# Shaping a minibinder against a VOC domain-containing protein

The target is a VOC domain-containing protein, and the sequence here may cover just one domain of it. The site is a mostly helical surface, rich in alanine and bordered by glutamates.

Target sequence: MLDHVSVGVADLERAARFYEAALAPLGLTKLIVRPATVGFGKSYPEFWINLRPNMARVSPDSGTHICLRARTTGEVEAFYAAALGAGGADNGPPGVRPHDRVKYFAALVADPDGNRIEAVTFLKDDKPDYSRLAT

Starting minibinder, 87 residues: DRDRDRSAIATIRFRDRNGRRYELRVRVRNDKRDRDRPRREEVRLPDGYTLRIFIPPLRDGRFVIPVLARDKDGRVVGAAVVIVRVR

A model of the two together, with the target as the first chain:
């Protein structure tokens, strides 16, 4: 069970503005502000950014990302729009991802330092369509 | 139902993939009947483009409004955040 995650950012103020905008549709808010770190969460800090002023931009080939759970497809879309509008980059537009008995709706962005962030919600499979039998 | 009648005009600027510019003035309104669900508005534009506007509850005297643009095939072609202060 993960307690929290953290990412390094080269400019704390820039990153805090980005994450405040991008995480708000998911219900996360800025809970802790310190000179070299900011923590976001719903009731306790679950997502941290840490100032690393000399860090290199994260490589697209790093093989890492952080995936956050959304409640609805609209939250995934709002996350993506907010992230891009706040200085992030596209890393996968909102859409249904490939099936394998688990359908999900996801979007992926990169923050200004190249950290990759995903939001996901899992879709209910409406097959068979029993909801149409009981009226 | 606090702030239900609070509204503001958001100016949304969007440039599509072909360089066409749009400027829209959209009345945005706080709706607190479903606290867990942002209000969603959709505006149809020429050539099959749409804007989807995600209006959160009013907070600290501001609307912070994500906007997503799609083309006629449903592909995402733009995104923005519009901040509107309410007096």
């Amino acid at each position: 069970m993960l307690d929290h995650v953290s990412v390094g950012v080269a400019d704390l103020e820039r990153a805090a503005r980005f994450y405040e905008a991008a995480l708000a549709p998911l219900g996360l808010t800025k809970l802790i502000v310190r000179p070299a770190t900011v923590g976001f969460g719903k009731s306790y800090p679950e997502f941290w950014i840490n100032l690393r002023p000399n860090m290199a931009r994260v490589s697209p080939d790093s093989g890492t990302h952080i995936c956050l759970r959304a409640r609805t497809t609209g939250e995934v879309e709002a996350f993506y729009a907010a992230a891009l509008g706040a200085g992030g980059a596209d890393n996968g537009p909102p859409g249904v991802r490939p099936h394998d008995r688990v359908k999900y709706f996801a979007a992926l962005v990169a923050d200004p330092d190249g950290n990759r962030i995903e939001a996901v919600t899992f879709l209910k499979d409406d097959k068979p369509d029993y909801s149409r039998l009981a009226t | 139902d606090r702030d239900r009648d609070r509204s503001a005009i958001a100016t949304i600027r969007f440039r599509d993939r072909n360089g066409r510019r749009y400027e829209l003035r959209v009345r945005v309104r706080n709706d607190k009947r479903d606290r867990d669900r942002p209000r969603r508005e959709e505006v149809r534009l020429p050539d099959g483009y749409t804007l989807r506007i995600f209006i959160p509850p009013l907070r600290d005297g501001r609307f912070v409004i994500p906007v997503l643009a799609r083309d006629k095939d449903g592909r995402v072609v733009g995104a923005a955040v519009v901040i509107v202060r309410v007096r």

Every structure and outcome here is a computed prediction, with no lab measurement behind it.

The starting binder lays its strands across the site. Its R40, R52 and R70 form salt bridges with target E77, while its F54, P66, L68, A79 and V81 cover the helix running from target E77 to G85. Binder V76, in a loop, rests against target Y80, P93 and P94. Edits always refer to the binder, and each mutant is built on and compared with the current lead, meaning the best design so far.

## Around target Y80, and positions off the interface

Predicted binding under L68F+V76R is severely impaired. In the lead, binder L68 on strand 5 lies against target E77, Y80 and A81, and the loop valine meets a tyrosine and proline patch. The mutant cannot be placed reliably on the target. A bulky ring might crowd the helix, or a charged arginine might suit that patch poorly, but the two effects can't be separated.

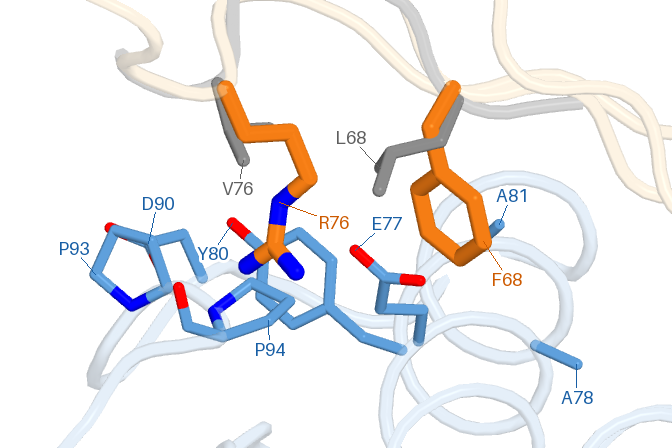
L68F+V76R overlaid on the lead's pose near target E77, Y80, A81, P93 and P94, with old side chains gray, new ones orange and target residues blue. Dashes in these pictures mark polar contacts in a single prediction; the description keeps to bonds found in a majority of the models.

L68R+R70K+V76R yields a binder expected to grip far less firmly than the current lead. Two nonpolar contact residues become charged, and the strand 5 arginine that pairs with target E77 becomes a shorter lysine. No dependable pose emerges. V76R is common to both mutants so far, which makes it a suspect, though neither tests it alone.

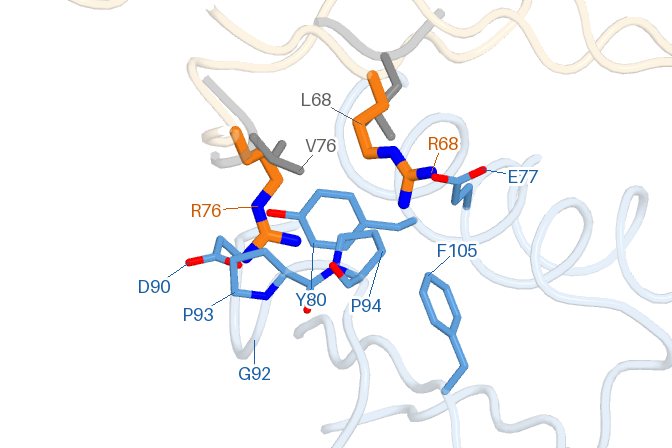
L68R and V76R overlaid on the lead's pose near target E77, Y80, P93 and P94.

For A8E, modelled affinity is essentially unaltered. Neither alanine nor glutamate at this strand 1 position keeps contact with the target, which probably explains why the charge is tolerated. The starting design stays in the lead.

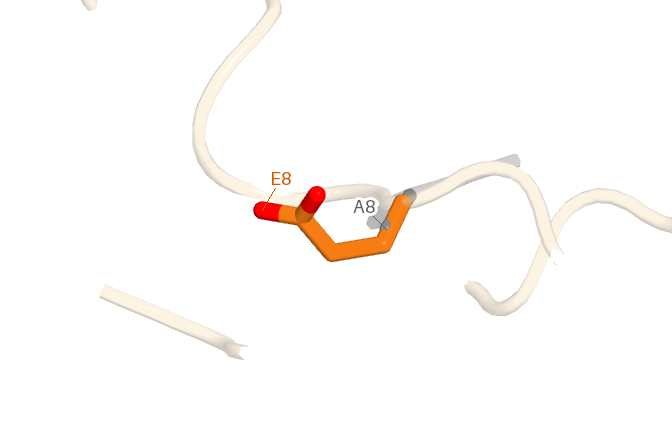
A8E, with no target residue near enough to draw.

D34R+L68I is predicted to improve binding, and it becomes the current lead. Loop position 34 has no steady target contact before or after. Isoleucine at 68, branched closer to the backbone than leucine, keeps target Y80 and A81 but gives up E77. Elsewhere, binder F54 gains target A81, binder V64 gains A24 and binder V81 gains A21, while binder R70 loses its salt bridge and V76 leaves target Y80 and P93. Broader coverage of the alanines may outweigh those losses, but neither edit can take the credit alone.

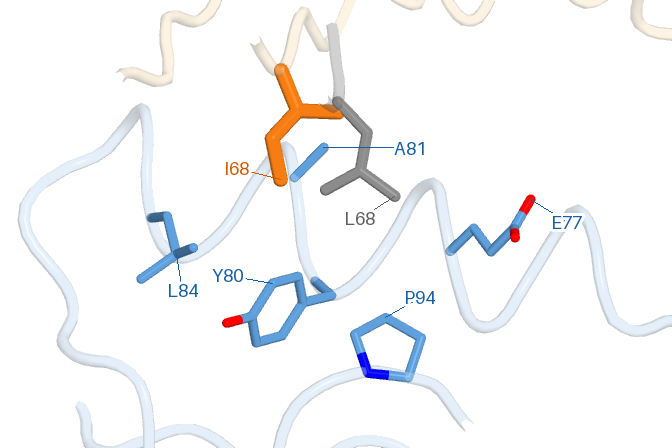
L68I beside target E77, Y80, A81, L84 and P94.

## Target E77 and the neighbouring alanines

With F54M+V76S, predicted binding is greatly weakened. In the lead, binder F54 on strand 4 covers target E77, A78 and A81, and binder V76 now sits against target L84. The mutant has no convincing placement. Swapping a flat ring for a flexible chain, and a valine for a small polar serine, could cost nonpolar packing at either spot.

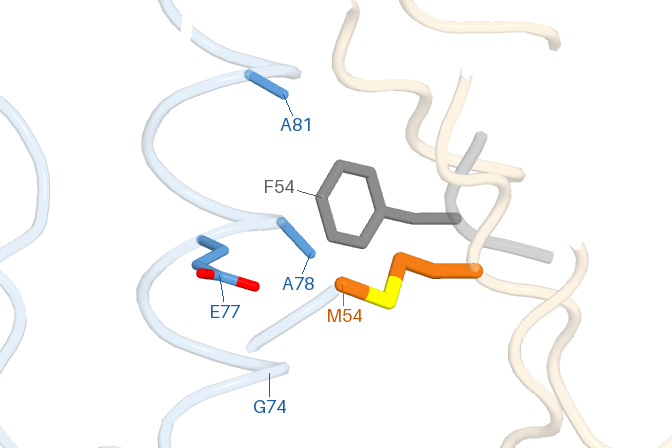
F54M beside target G74, E77, A78 and A81.

R40E gives a binder predicted to hold the target less firmly. The strand 3 arginine pairs with target E77, whereas the glutamate only grazes target G74. The binder shifts, so that its R70 regains the bridge to E77, but its R62 loses one to target E20, and its F54 and V64 lose target A81 and A21, respectively. Repulsion between the new glutamate and E77 is a plausible trigger.

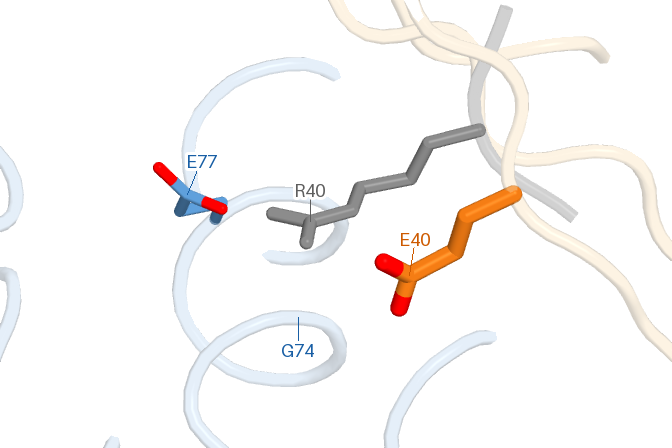
R40E beside target G74 and E77.

Computed affinity for R40Q+E42K+P66I is compromised. Neutral Q40 drops the salt bridge to target E77, and position 42, also on strand 3, has no lasting contact either way. On strand 5, I66 retains the proline's contacts with target A78, A81 and A82 and adds P25. As the pose moves, binder F54 and P56 also reach P25, but F54 leaves target E77 and A81, and binder I68 leaves target Y80. The new packing apparently fails to repay what is lost.

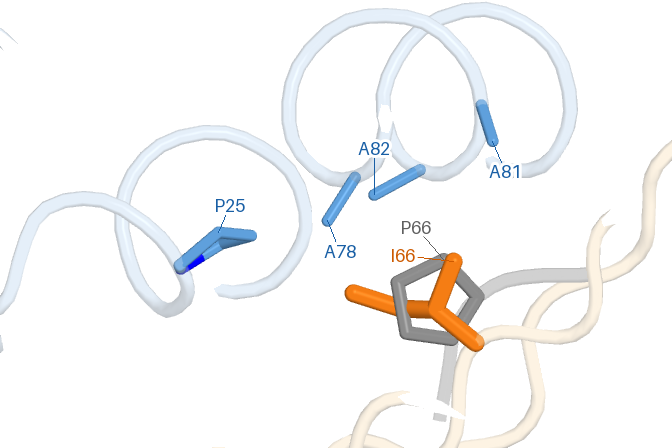
P66I beside target P25, A78, A81 and A82.

P66Y+V76W is expected to impair binding badly. Large aromatics replace the compact proline over target A78, A81 and A82 and the valine against target L84, and no reliable complex results. Alanines let a partner approach closely, so tyrosine may simply lack room, although the tryptophan could also be responsible.

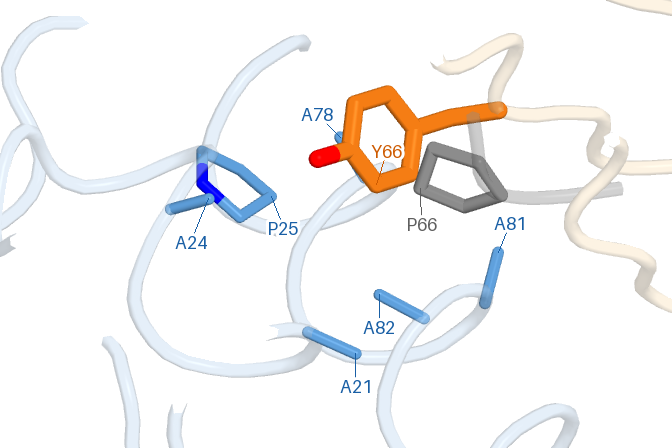
P66Y among target A21, A24, P25, A78, A81 and A82.

Binding under R40A+R52D+R70K is predicted to suffer heavily. In the lead, binder R40 bridges to target E77, binder R52 on strand 4 brushes that glutamate, and binder R70 skims target Y80 and P94. The mutant's position is too uncertain to read contacts from. Removing a positive charge near E77 while adding a negative one likely makes the approach unfavorable.

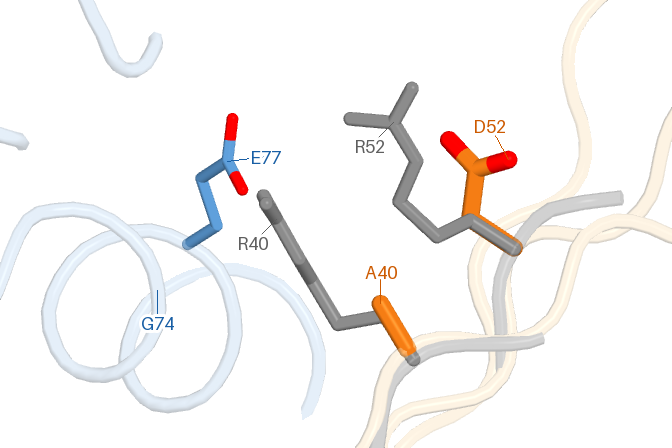
R40A and R52D beside target G74 and E77.

R52K+R62Y yields a binder whose modelled grip is far looser. Lysine preserves the charge at a position only lightly touching target E77, while tyrosine on strand 5 cannot reproduce the salt bridge from binder R62 to target E20. Losing that bridge is a tempting explanation, but with paired edits and no trustworthy pose it remains a guess.

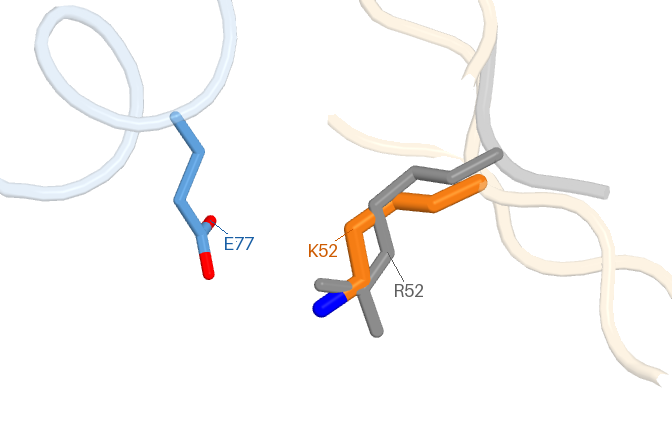
R52K beside target E77.

Expected affinity for F54V+R62F+A80E is severely compromised. The edits remove the ring over target E77, A78 and A81, take away the charge paired with target E20, and put an acid on strand 6 where alanine just reaches target A81 and G85. Any of these could explain why the mutant finds no clear placement.

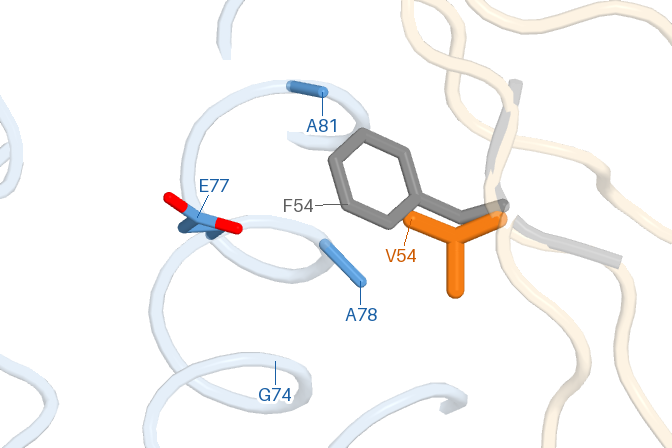
F54V overlaid on the lead's pose near target G74, E77, A78 and A81.

F54L is predicted to weaken binding a great deal. This time the position is tested alone, and replacing the ring that covers target E77, A78 and A81 is enough to lose a credible pose. Leucine is hydrophobic too, so shape seems to matter: a broad, flat face may suit this shallow surface. That reading also fits the mutants carrying methionine and valine here.

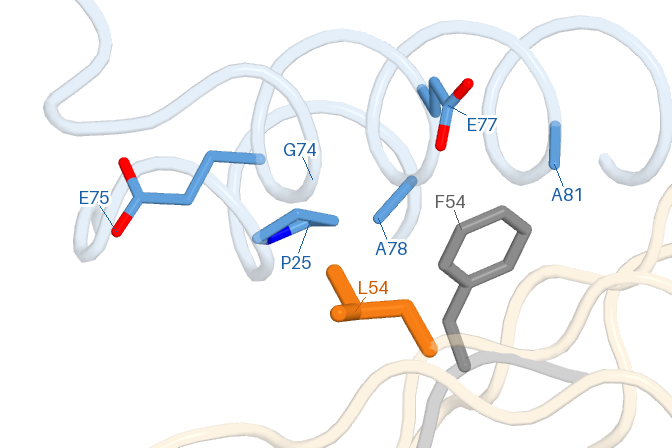
F54L overlaid on the lead's pose near target G74, E77, A78 and A81.

## Across the site, from target P25 to Y80

Under P56F, predicted binding is greatly improved, and this mutant becomes the current lead. The strand 4 proline has no steady target contact, whereas phenylalanine settles against target P25 and A78. The pose adjusts: binder F54 reaches target G74, binder V76 returns to target Y80, and binder R70 bridges to target E77 as R40 lets go. Binder F54 and I68 both lose target A81. The ring likely helps by covering nonpolar surface between two helices, and removing a proline may also favor the strand.

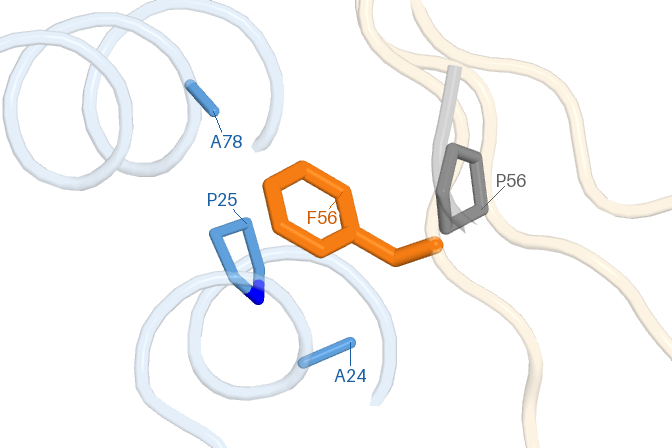
P56F beside target A24, P25 and A78.

V76I yields a binder expected to grip about as firmly as the current lead, and it is not kept. The slightly larger loop residue holds target Y80 and adds P94, but binder I68 loses Y80. The gain and loss may roughly cancel.

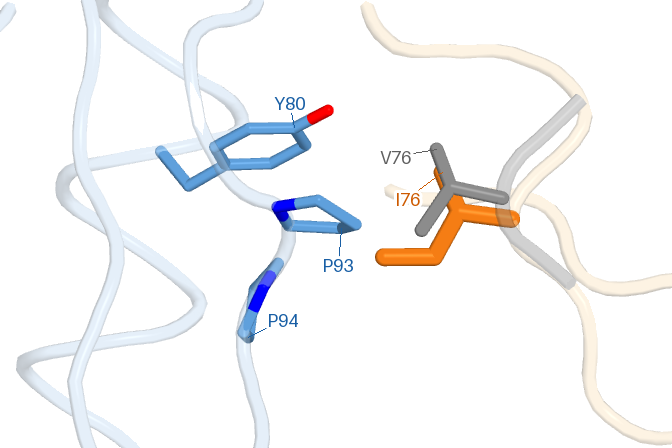
V76I beside target Y80, P93 and P94.

Modelled affinity for A8E+L45Y+V82S is about unchanged. These positions, on strands 1, 3 and 6, make no sustained target contact with either set of side chains, consistent with the lack of effect. The lead stays as it is.

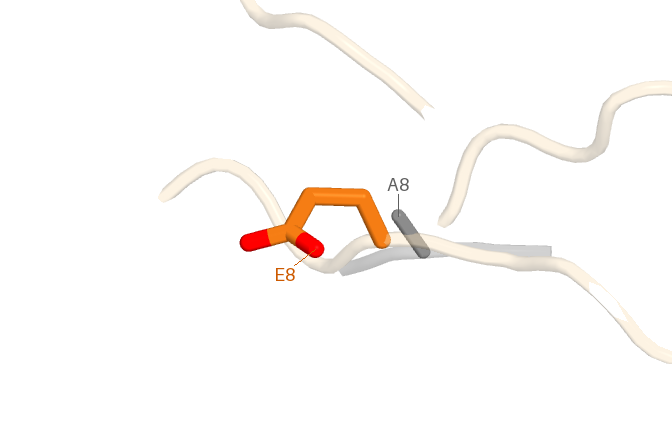
A8E, with no target residue within drawing range.

L45Y+L51A+I68L is expected to improve binding, and all three edits are kept. Positions 45 and 51, on strands 3 and 4, have no steady target contact before or after. Binder I68 touches only target Y80 in the lead, while the restored leucine spans E77, Y80 and A81. That wider reach may help, but the opposite swap was also part of a predicted improvement. The preference could depend on the pose, or the accompanying edits could act in ways the contacts don't reveal.

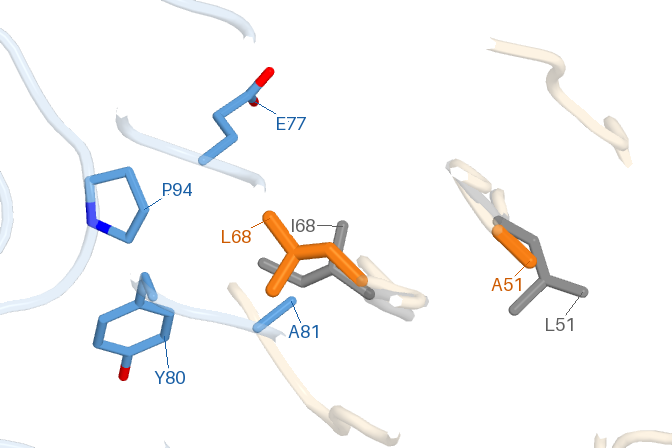
I68L and L51A, with target E77, Y80, A81 and P94.

## The whole interface

The best design overall is D34R+L45Y+L51A+P56F relative to the start, with position 68 back at leucine. It is predicted to bind far better than the starting design, and its interface is modelled with confidence.

Final sequence: DRDRDRSAIATIRFRDRNGRRYELRVRVRNDKRRRDRPRREEVRYPDGYTARIFIFPLRDGRFVIPVLARDKDGRVVGAAVVIVRVR

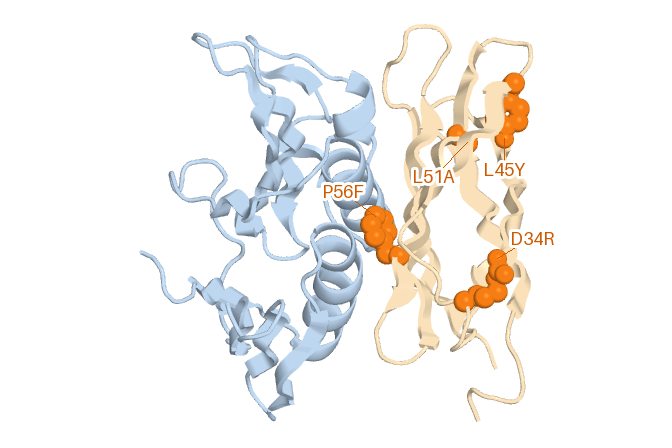
The final complex, with the target pale blue, the binder pale orange and side chains that differ from the start as orange spheres.

The predictions favor aromatic rings on strand 4, with binder F54 over target G74, E77 and A78, and binder F56 against target P25 and A78. These have the clearest support, since a single edit at each has a large effect. Beside them, the favored design uses compact nonpolar residues, binder V64, P66, A79 and V81, to cover the target's alanines. Leucine or isoleucine at binder 68 and valine or isoleucine at 76 suit the area around target Y80.

At the edges, the predictions favor positive charge, with binder R52 and R70 pairing with target E77 and binder R62 with target E20. Binder R59 adds a hydrogen bond to the backbone of target K42. Which arginines serve E77 varies with the pose.

The predictions argue against aliphatic replacements for binder F54 and acidic residues facing target E77. With less certainty, because the edits come in combination, they also disfavor removing binder R62, putting bulky aromatics at 66, 68 or 76, and making 68 or 76 polar or charged.